# Fitting a minibinder to a glutaredoxin surface

How does a small helical protein grip a surface where greasy side chains lie among charged groups and exposed loop backbone? Covering nonpolar atoms is generally favorable, but each polar group taken out of water needs a new partner. That is the problem posed by our target, a glutaredoxin family protein from Gracilibacillus thailandensis.

Here is the target: MKGENVMKQVILYSSDHCIFCVKMKEWLKQNQISYIDKNLKKREYSQELKQYNAVGIPFILIIDNKTNDKKIVQGFQPDLVKKYLND

And here is our starting minibinder, 92 residues long: SEFEELIDLLVELREFYKKVKDKLEKKGLSEEEYEKKLKKLTKIINKKIKKIAKKFKKKITEQRVQSMFSLIATGYAPDPEEAKKALRKMLN

The predicted pose of the binder on its target:
Amino acid sequence: MKGENVMKQVILYSSDHCIFCVKMKEWLKQNQISYIDKNLKKREYSQELKQYNAVGIPFILIIDNKTNDKKIVQGFQPDLVKKYLND
Amino acid sequence: SEFEELIDLLVELREFYKKVKDKLEKKGLSEEEYEKKLKKLTKIINKKIKKIAKKFKKKITEQRVQSMFSLIATGYAPDPEEAKKALRKMLN
């Protein structure tokens, strides 16, 4: 049944001129992982990253929709993203 | 600290990037021509980052330096003083 599939939300903070952000988007698409792209053109997304004490981009926030648990991946680390999605 | 030279180099590169990007935006280029020139600028920036990162290879990876630069090149750091503060915090 549909109700047993708890989805995780994937949020990517990115910039248009960030080569590893491009690589991360390509990897997410290739692996059929849906995500919300928060482009840092918008100041509100920069302010969100300041709350997380970000150390760079790409910055990925993975939220378990059932527990509201949050995992953070900083930099191009697709293996860690896959790990957190399977947790 | 051992990272103050790295910080200064990255802020200098950020100012170079923004200056050239601002000049491109003022030229009234078509979208296609603008993207072509911006791609060239990005390649120049990436080569400079590799050179900077090589000086600190034992202490920090090139990917880490690229990740930090990519963030301070956005509105996350609106001016060079905020860029410097952000880099110090990232490297602390």
């Amino acid at each position: 049944m549909k109700g047993e599939n708890v989805m995780k939300q994937v949020i990517l903070y990115s910039s248009d001129h960030c080569i590893f952000c491009v690589k991360m988007k390509e990897w997410l698409k290739q692996n059929q992982i849906s995500y919300i792209d928060k482009n840092l053109k918008k100041r509100e997304y920069s302010q969100e990253l300041k709350q997380y004490n970000a150390v760079g981009i790409p910055f990925i926030l993975i939220i378990d929709n059932k527990t509201n648990d949050k995992k953070i991946v900083q930099g191009f680390q697709p293996d860690l993203v896959k790990k957190y999605l399977n947790d | 600290s051992e990272f103050e030279e790295l910080i200064d180099l990255l802020v200098e590169l950020r100012e170079f990037y923004k200056k050239v990007k601002d000049k491109l935006e003022k030229k009234g280029l078509s979208e296609e021509e603008y993207e072509k020139k911006l791609k060239k600028l990005t390649k120049i920036i990436n080569k400079k980052i590799k050179k900077i990162a090589k000086k600190f290879k034992k202490k920090i990876t090139e990917q880490r330096v690229q990740s930090m630069f990519s963030l301070i090149a956005t509105g996350y750091a609106p001016d060079p003083e905020e860029a410097k503060k952000a880099l110090r915090k990232m490297l602390n």

Every structure and every change in binding we discuss is computed, not measured. A script chooses the mutations, all in the binder, and each step is compared with the working design, the best one so far.

## Step 1: p.Arg64Ser and p.Leu71Arg

We begin in the binder's third helix, where Arg64 grazes target Val55 and Leu71 rests on target Ala54, Gly56 and Ile57. With serine and arginine in their places, the variant is expected to be a much weaker binder. No reliable bound arrangement emerges. Plausibly, a charge is unwelcome on that nonpolar patch, though either mutation could contribute.

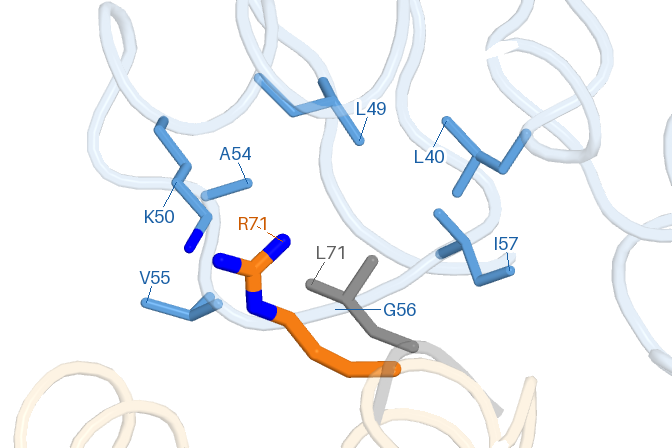
Binder p.Leu71Arg is overlaid on the working design's pose near target Ala54, Gly56 and Ile57, with the old side chain gray, the new one orange and target residues blue. Throughout, dashed lines are the polar contacts of just the one model drawn; the text goes by what most predictions agree on, which may be fewer bonds.

## Step 2: p.Leu38Lys and p.Tyr76His

Binder Leu38, in helix 2, touches target His17. Binder Tyr76, in a loop, lies against target Ser46, Leu49 and Lys50, with a backbone hydrogen bond to that lysine. Substituting lysine and histidine is predicted to destabilize the complex greatly. Yet both gain hydrogen bonds, Lys38 to target His17 and His76 to target Ser46. Those bonds may not repay the cost of pulling more polar side chains out of water.

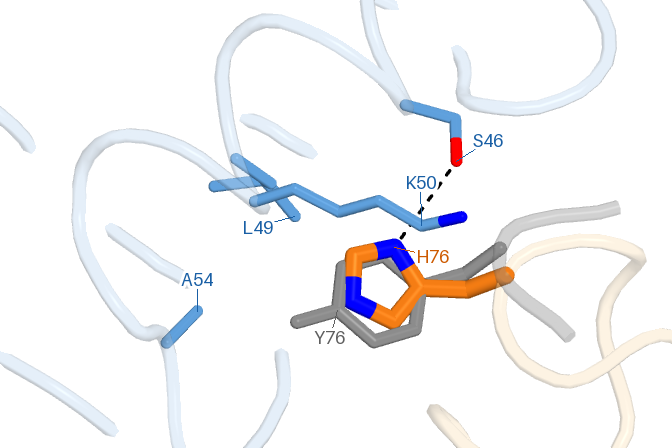
Binder p.Tyr76His is shown with target Ser46, Leu49 and Lys50.

## Step 3: p.Ser67Arg and p.Leu71Tyr

Binder Ser67, in helix 3, hydrogen-bonds to the backbone of target Ile57 through both its backbone and its side chain. One turn along, Leu71 covers the same target loop. Enlarging them to arginine and tyrosine is expected to give a far weaker binder. The model cannot place it convincingly, perhaps because two large side chains crowd this close approach.

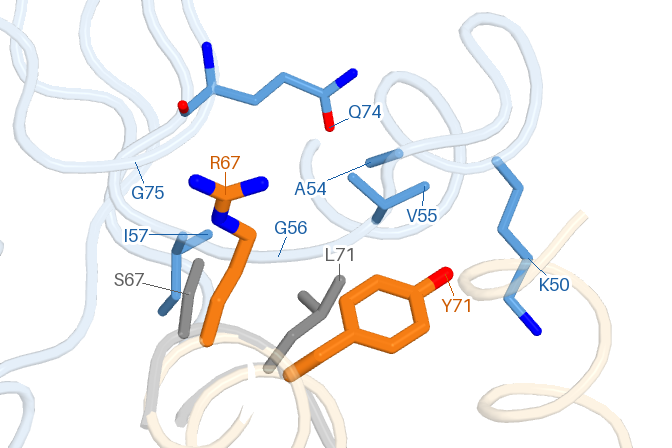
Binder p.Ser67Arg and p.Leu71Tyr are overlaid on the working design's pose beside target Ala54, Ile57 and Gly75.

## Step 4: p.Leu71Met and p.Met90Phe

Both mutations here stay hydrophobic. Methionine replaces binder Leu71 over target Ala54, Gly56 and Ile57, and phenylalanine replaces Met90, which reaches from helix 4 to target Val55. The pair is predicted to destabilize the complex severely, leaving no trustworthy pose. Shape may matter here as well as greasiness.

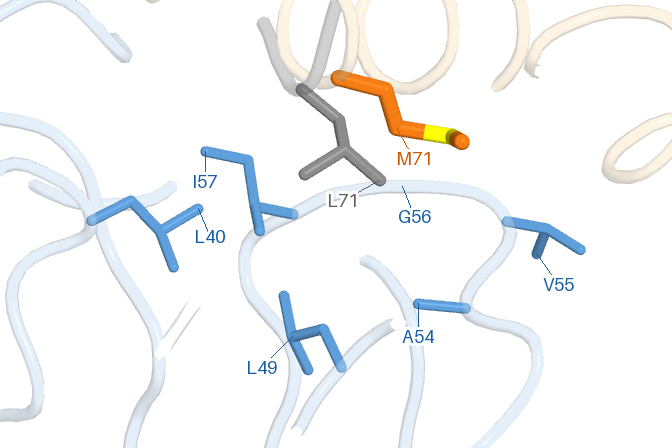
Binder p.Leu71Met is superimposed on the working design's pose near target Leu49, Ala54 and Ile57.

## Step 5: p.Ser67Lys and p.Tyr76Phe

Now lysine replaces the binder serine bonded to target Ile57, and the tyrosine lying along target Ser46, Leu49 and Lys50 loses its hydroxyl. We get what is expected to be a much weaker binder. Without a dependable pose, contacts cannot explain why, although this is again a positive charge at binder position 67.

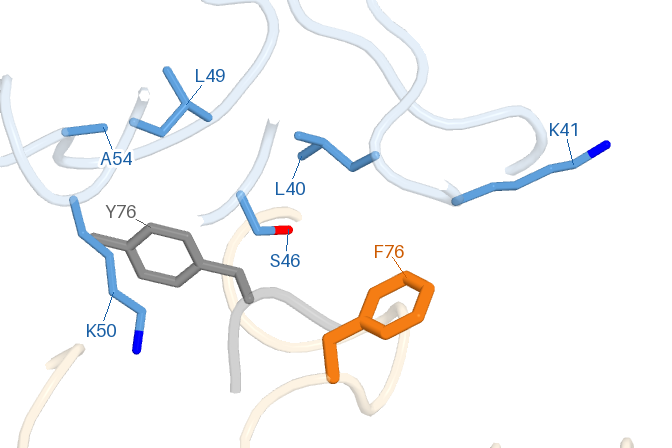
Binder p.Tyr76Phe is placed on the working design's pose beside target Ser46, Leu49 and Lys50.

## Step 6: p.Pro78Asp and p.Lys89Arg

Binder Pro78 sits in a loop with no consistent target contact, while Lys89, in helix 4, hydrogen-bonds to target Asn53. Changing them to aspartate and arginine is predicted to stabilize the complex, and both enter the working design.

Asp78 forms a salt bridge with target Arg43. Arg89 leans on target Asn53 and hydrogen-bonds to the backbone of Asn53 and Ala54. Arginine's broad tip suits neighboring carbonyls, so either that fit or the new charge pair could supply the gain.

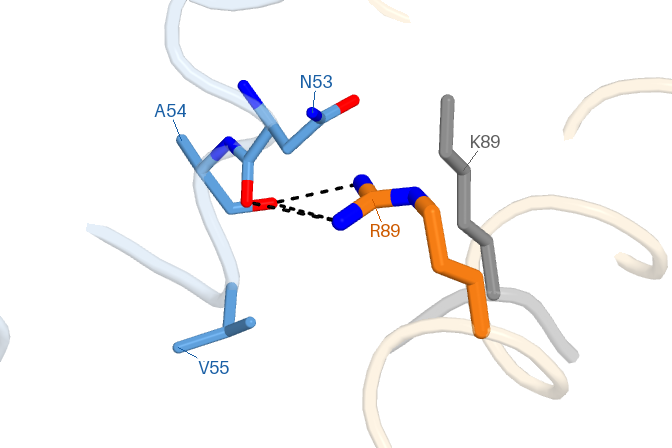
Binder p.Lys89Arg appears with target Asn53, Ala54 and Val55.

## Step 7: p.Thr74Leu and p.Asp78Trp

In the binder's loop, Thr74 touches target Leu40 and Asp78 pairs with target Arg43. Putting leucine and tryptophan there is predicted to destabilize the complex sharply. No clear pose remains. Tryptophan cannot keep the salt bridge, and the extra bulk at either position may be hard to accommodate.

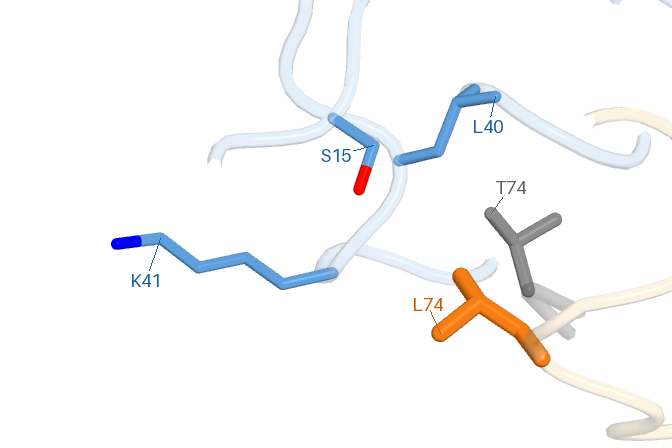
Binder p.Thr74Leu is overlaid on the working design's pose near target Ser15, Leu40 and Lys41.

## Step 8: p.Leu38Met and p.Ser67Glu

Methionine replaces binder Leu38 beside target His17, and glutamate replaces Ser67 at the backbone of target Ile57. This variant is expected to be a stronger binder, so we carry both mutations forward.

Met38 still touches target His17. Glu67 keeps the bond between backbones, lies against target Phe20, Ile57 and Gly75, and hydrogen-bonds to the backbone of target Phe76. Glutamate seems to offer both a carbon stem for packing and an acceptor with enough reach, but we cannot separate its contribution from methionine's.

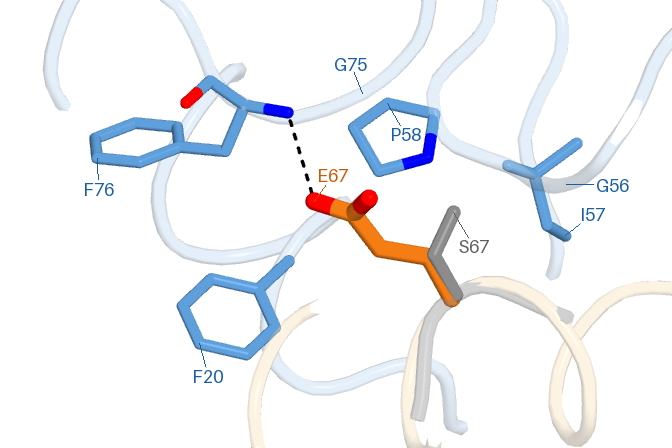
Binder p.Ser67Glu is drawn among target Phe20, Ile57, Gly75 and Phe76.

## Step 9: p.Met38Leu and p.Gln63Val

Binder Met38, on target His17, returns to leucine. Valine replaces Gln63 in helix 3, which touches target Phe20 and bonds to the backbone of target Phe76. The result is expected to be a weaker binder. Leu38 and Val63 keep the packing partners, but valine cannot make that hydrogen bond, a likely cost. Binder Glu35 also loses its bond to target His17, and Glu67 its contact with target Phe20.

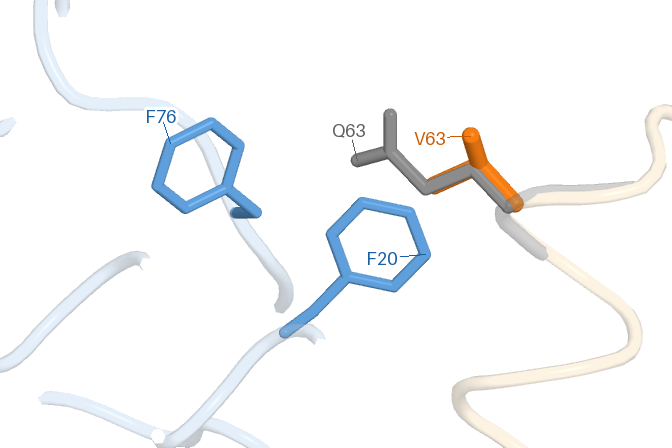
Binder p.Gln63Val is shown beside target Phe20 and Phe76.

## Step 10: p.Arg64Gln and p.Leu71Arg

In the working design, Arg64 now presses on target Val55 and bonds to its backbone, while Leu71 still covers target Ala54, Gly56 and Ile57. Glutamine and arginine at these positions are predicted to destabilize the complex greatly. As in step 1, no credible pose appears. Burying a charge remains a suspect, but both steps also remove Arg64.

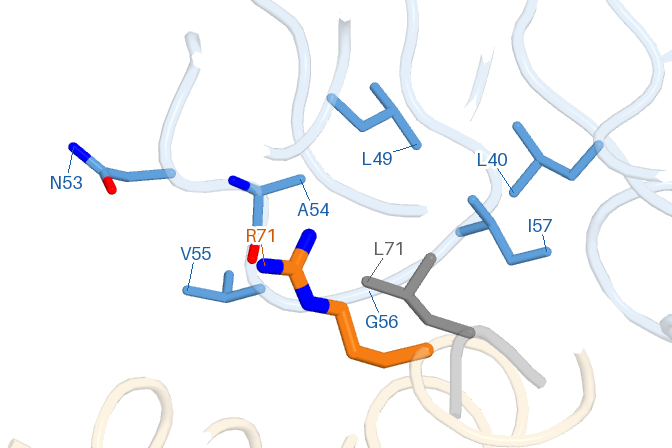
Binder p.Leu71Arg is laid onto the working design's pose near target Ala54, Val55 and Ile57.

## Step 11: p.Leu71Ile and p.Met90Trp

Binder Leu71, on that same patch, becomes its isomer, and Met90, on target Val55, becomes tryptophan. A far weaker binder is expected. The modelled pose changes: Trp90 hydrogen-bonds to target Gln77, and Ile71 only brushes target Val55, Gln74, Gly75 and Gln77. Isoleucine's branching or tryptophan's size may be incompatible with the original fit.

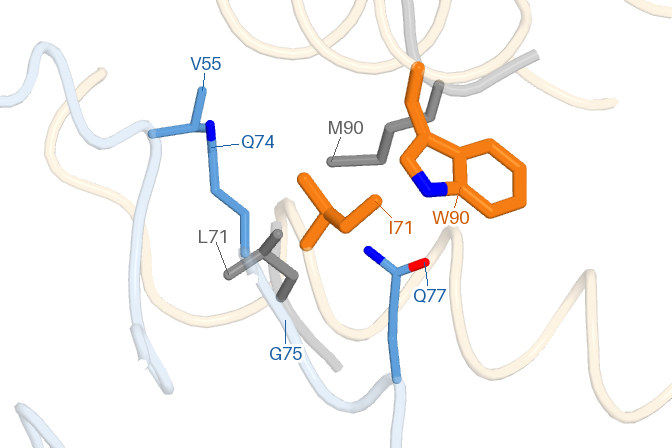
Binder p.Leu71Ile and p.Met90Trp appear near target Val55, Gln74, Gly75 and Gln77, with the working design laid onto the variant's pose.

## Step 12: p.Glu67His and p.Arg89Tyr

Both of these binder residues bond to target backbone, Glu67 at Ile57 and Phe76, and Arg89 at Asn53 and Ala54. Exchanging them for histidine and tyrosine is predicted to destabilize the complex severely. The binder's placement becomes uncertain, possibly because rigid rings cannot put polar atoms where the flexible chains do.

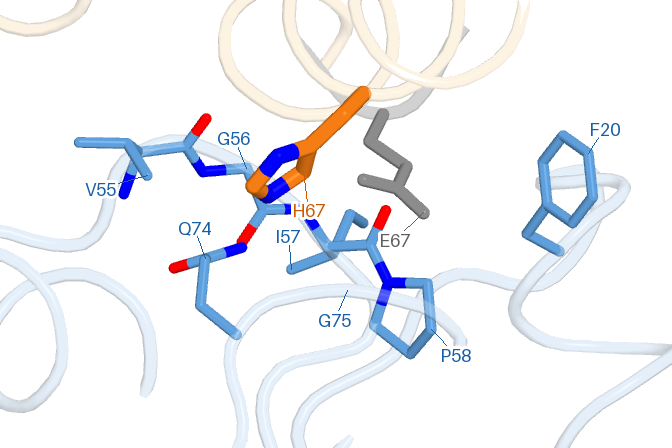
Binder p.Glu67His is superimposed on the working design's pose among target Phe20, Ile57 and Gly75.

## Step 13: p.Thr42Ser and p.Gln66His

Binder Thr42, in helix 2, touches target His17, and Gln66, in helix 3, lies on target Ile19 and Phe20. With serine and histidine there, the predicted stability of the complex is about unchanged, and the working design stays. Ser42 only skims target His17, while His66 keeps both partners. Binder Gln63 gains packing on target Phe76 as Glu67 loses target Phe20, so small changes may cancel.

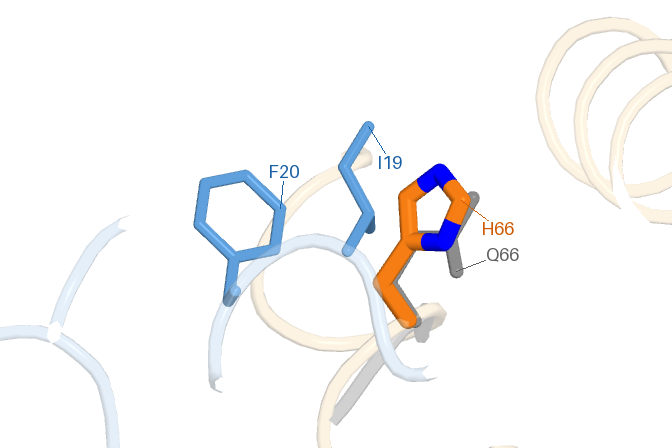
Binder p.Gln66His is drawn with target Ile19 and Phe20.

## Step 14: p.Glu67Asp and p.Met90Leu

Binder Glu67, which stretches past target Phe20 and Gly75 to Phe76, is shortened by one carbon. Met90, on target Val55, becomes leucine. This variant is expected to be a much weaker binder.

Asp67 retains only target Ile57, suggesting that charge is no substitute for reach. Leu90 still touches target Val55, but could share the blame. Binder Leu71 also loses target Ala54, and Arg89 its bond to the backbone of target Asn53.

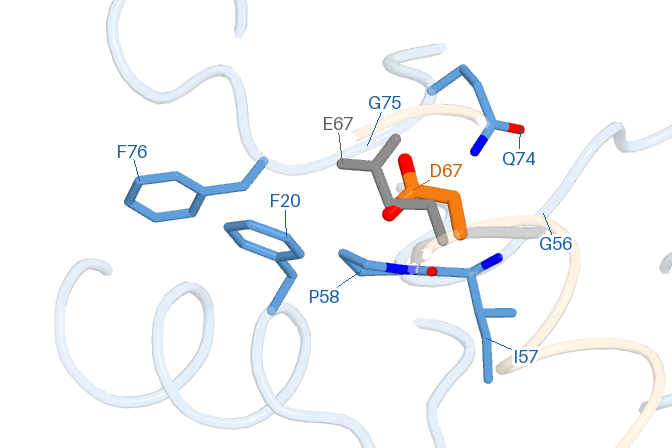
Binder p.Glu67Asp appears among target Phe20, Ile57, Gly75 and Phe76.

## Step 15: p.Glu67Leu and p.Thr74His

Leucine replaces binder Glu67, with its bonds to target Ile57 and Phe76, and histidine replaces Thr74 beside target Leu40. Together they are predicted to destabilize the complex greatly. Leu67 touches only target Gly75, and His74 meets target Ser15 and Cys18. Binder Gln63 and Arg64 lose their bonds to target backbone too, so the damage probably spreads along helix 3.

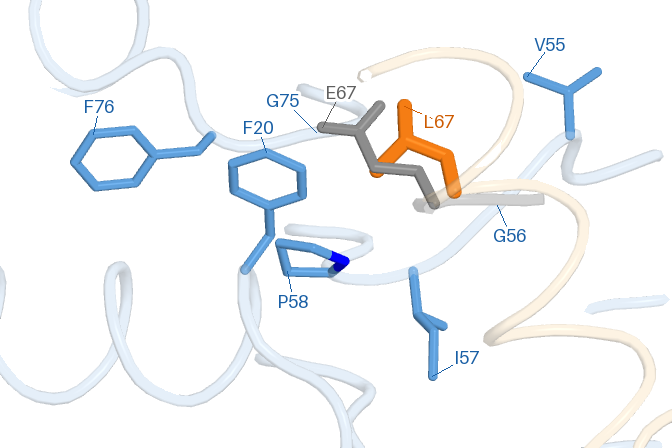
Binder p.Glu67Leu is shown near target Phe20, Ile57, Gly75 and Phe76.

## Step 16: p.Glu67Met and p.Tyr76His

Here methionine replaces the binder glutamate that reaches target Phe76, and histidine replaces the tyrosine along target Ser46, Leu49 and Lys50. We expect a far weaker binder from this pair.

Met67 fits against target Gly56, Ile57, Gln74 and Gly75, and His76 adds hydrogen bonds to target Ser46. However, methionine makes no bond to target Phe76, and binder Arg64 loses its bond to target Val55. Those losses, or giving up tyrosine's larger ring, may outweigh the new contacts.

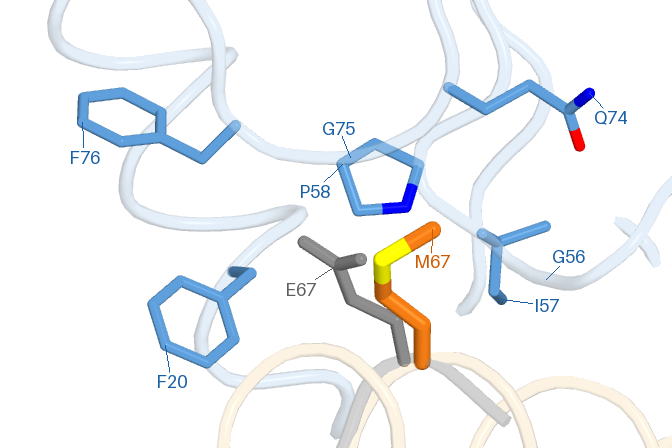
Binder p.Glu67Met is drawn beside target Gly56, Ile57, Gln74, Gly75 and Phe76.

## Step 17: p.Met38Val and p.Leu71Tyr

Binder Met38, on target His17, shrinks to valine, while Leu71, on target Ala54, Gly56 and Ile57, grows to tyrosine. The combination is predicted to destabilize the complex. Both keep their partners, and Tyr71 extends to target Leu40 and Leu49, but binder Tyr76 loses its packing on target Ser46 and Leu49. The two tyrosines may compete for space. Since a ring can fit here, the lost pose in step 3 may owe something to Arg67.

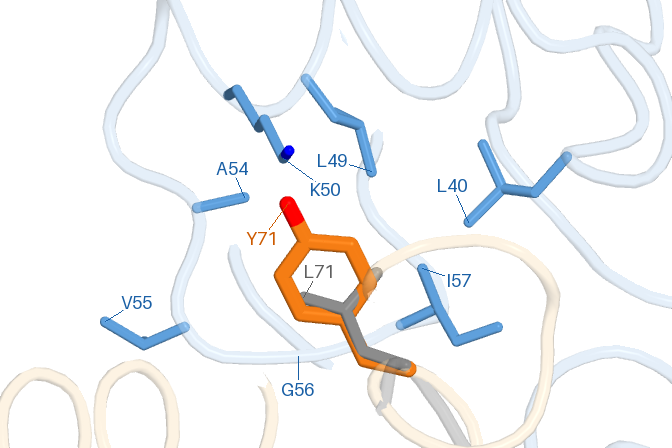
Binder p.Leu71Tyr appears with target Leu40, Leu49, Ala54 and Ile57.

## The design with p.Leu38Met, p.Ser67Glu, p.Pro78Asp and p.Lys89Arg

The best design overall combines steps 6 and 8. It is expected to be a much stronger binder than the start, and its interface is modelled with confidence.

Here is its sequence: SEFEELIDLLVELREFYKKVKDKLEKKGLSEEEYEKKMKKLTKIINKKIKKIAKKFKKKITEQRVQEMFSLIATGYADDPEEAKKALRRMLN

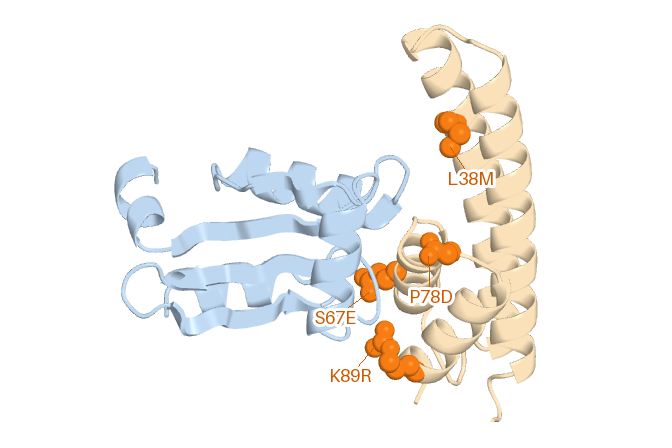
The whole final complex shows the target in pale blue and the binder in pale orange, with side chains that differ from the start as orange spheres.

So what does this target want? The predictions favor a binder whose third helix combines close packing with hydrogen bonds to target backbone. They favor glutamate at binder position 67, reaching target Phe76, supported by Gln63 and Arg64, and leucine at 71 over target Ala54, Gly56 and Ile57. Binder Ser70 sits against target Cys18, and position 66 appears to accept glutamine or histidine.

Around that helix, they favor binder Met38 on target His17, compact Thr74 on target Leu40, Tyr76 along target Leu49 and Lys50, and flexible Met90 on target Val55. They also favor an acid at 78 facing target Arg43, and arginine at 89 for the backbone of target Asn53 and Ala54.

Because the mutations come in pairs, each preference is an inference. With that caution, the predictions argue against arginine or a reshaped hydrophobe at binder position 71, large rings at 90, added bulk at 74, and replacing Tyr76. At 67, they disfavor positive, aromatic and purely nonpolar side chains, and even a shorter acid.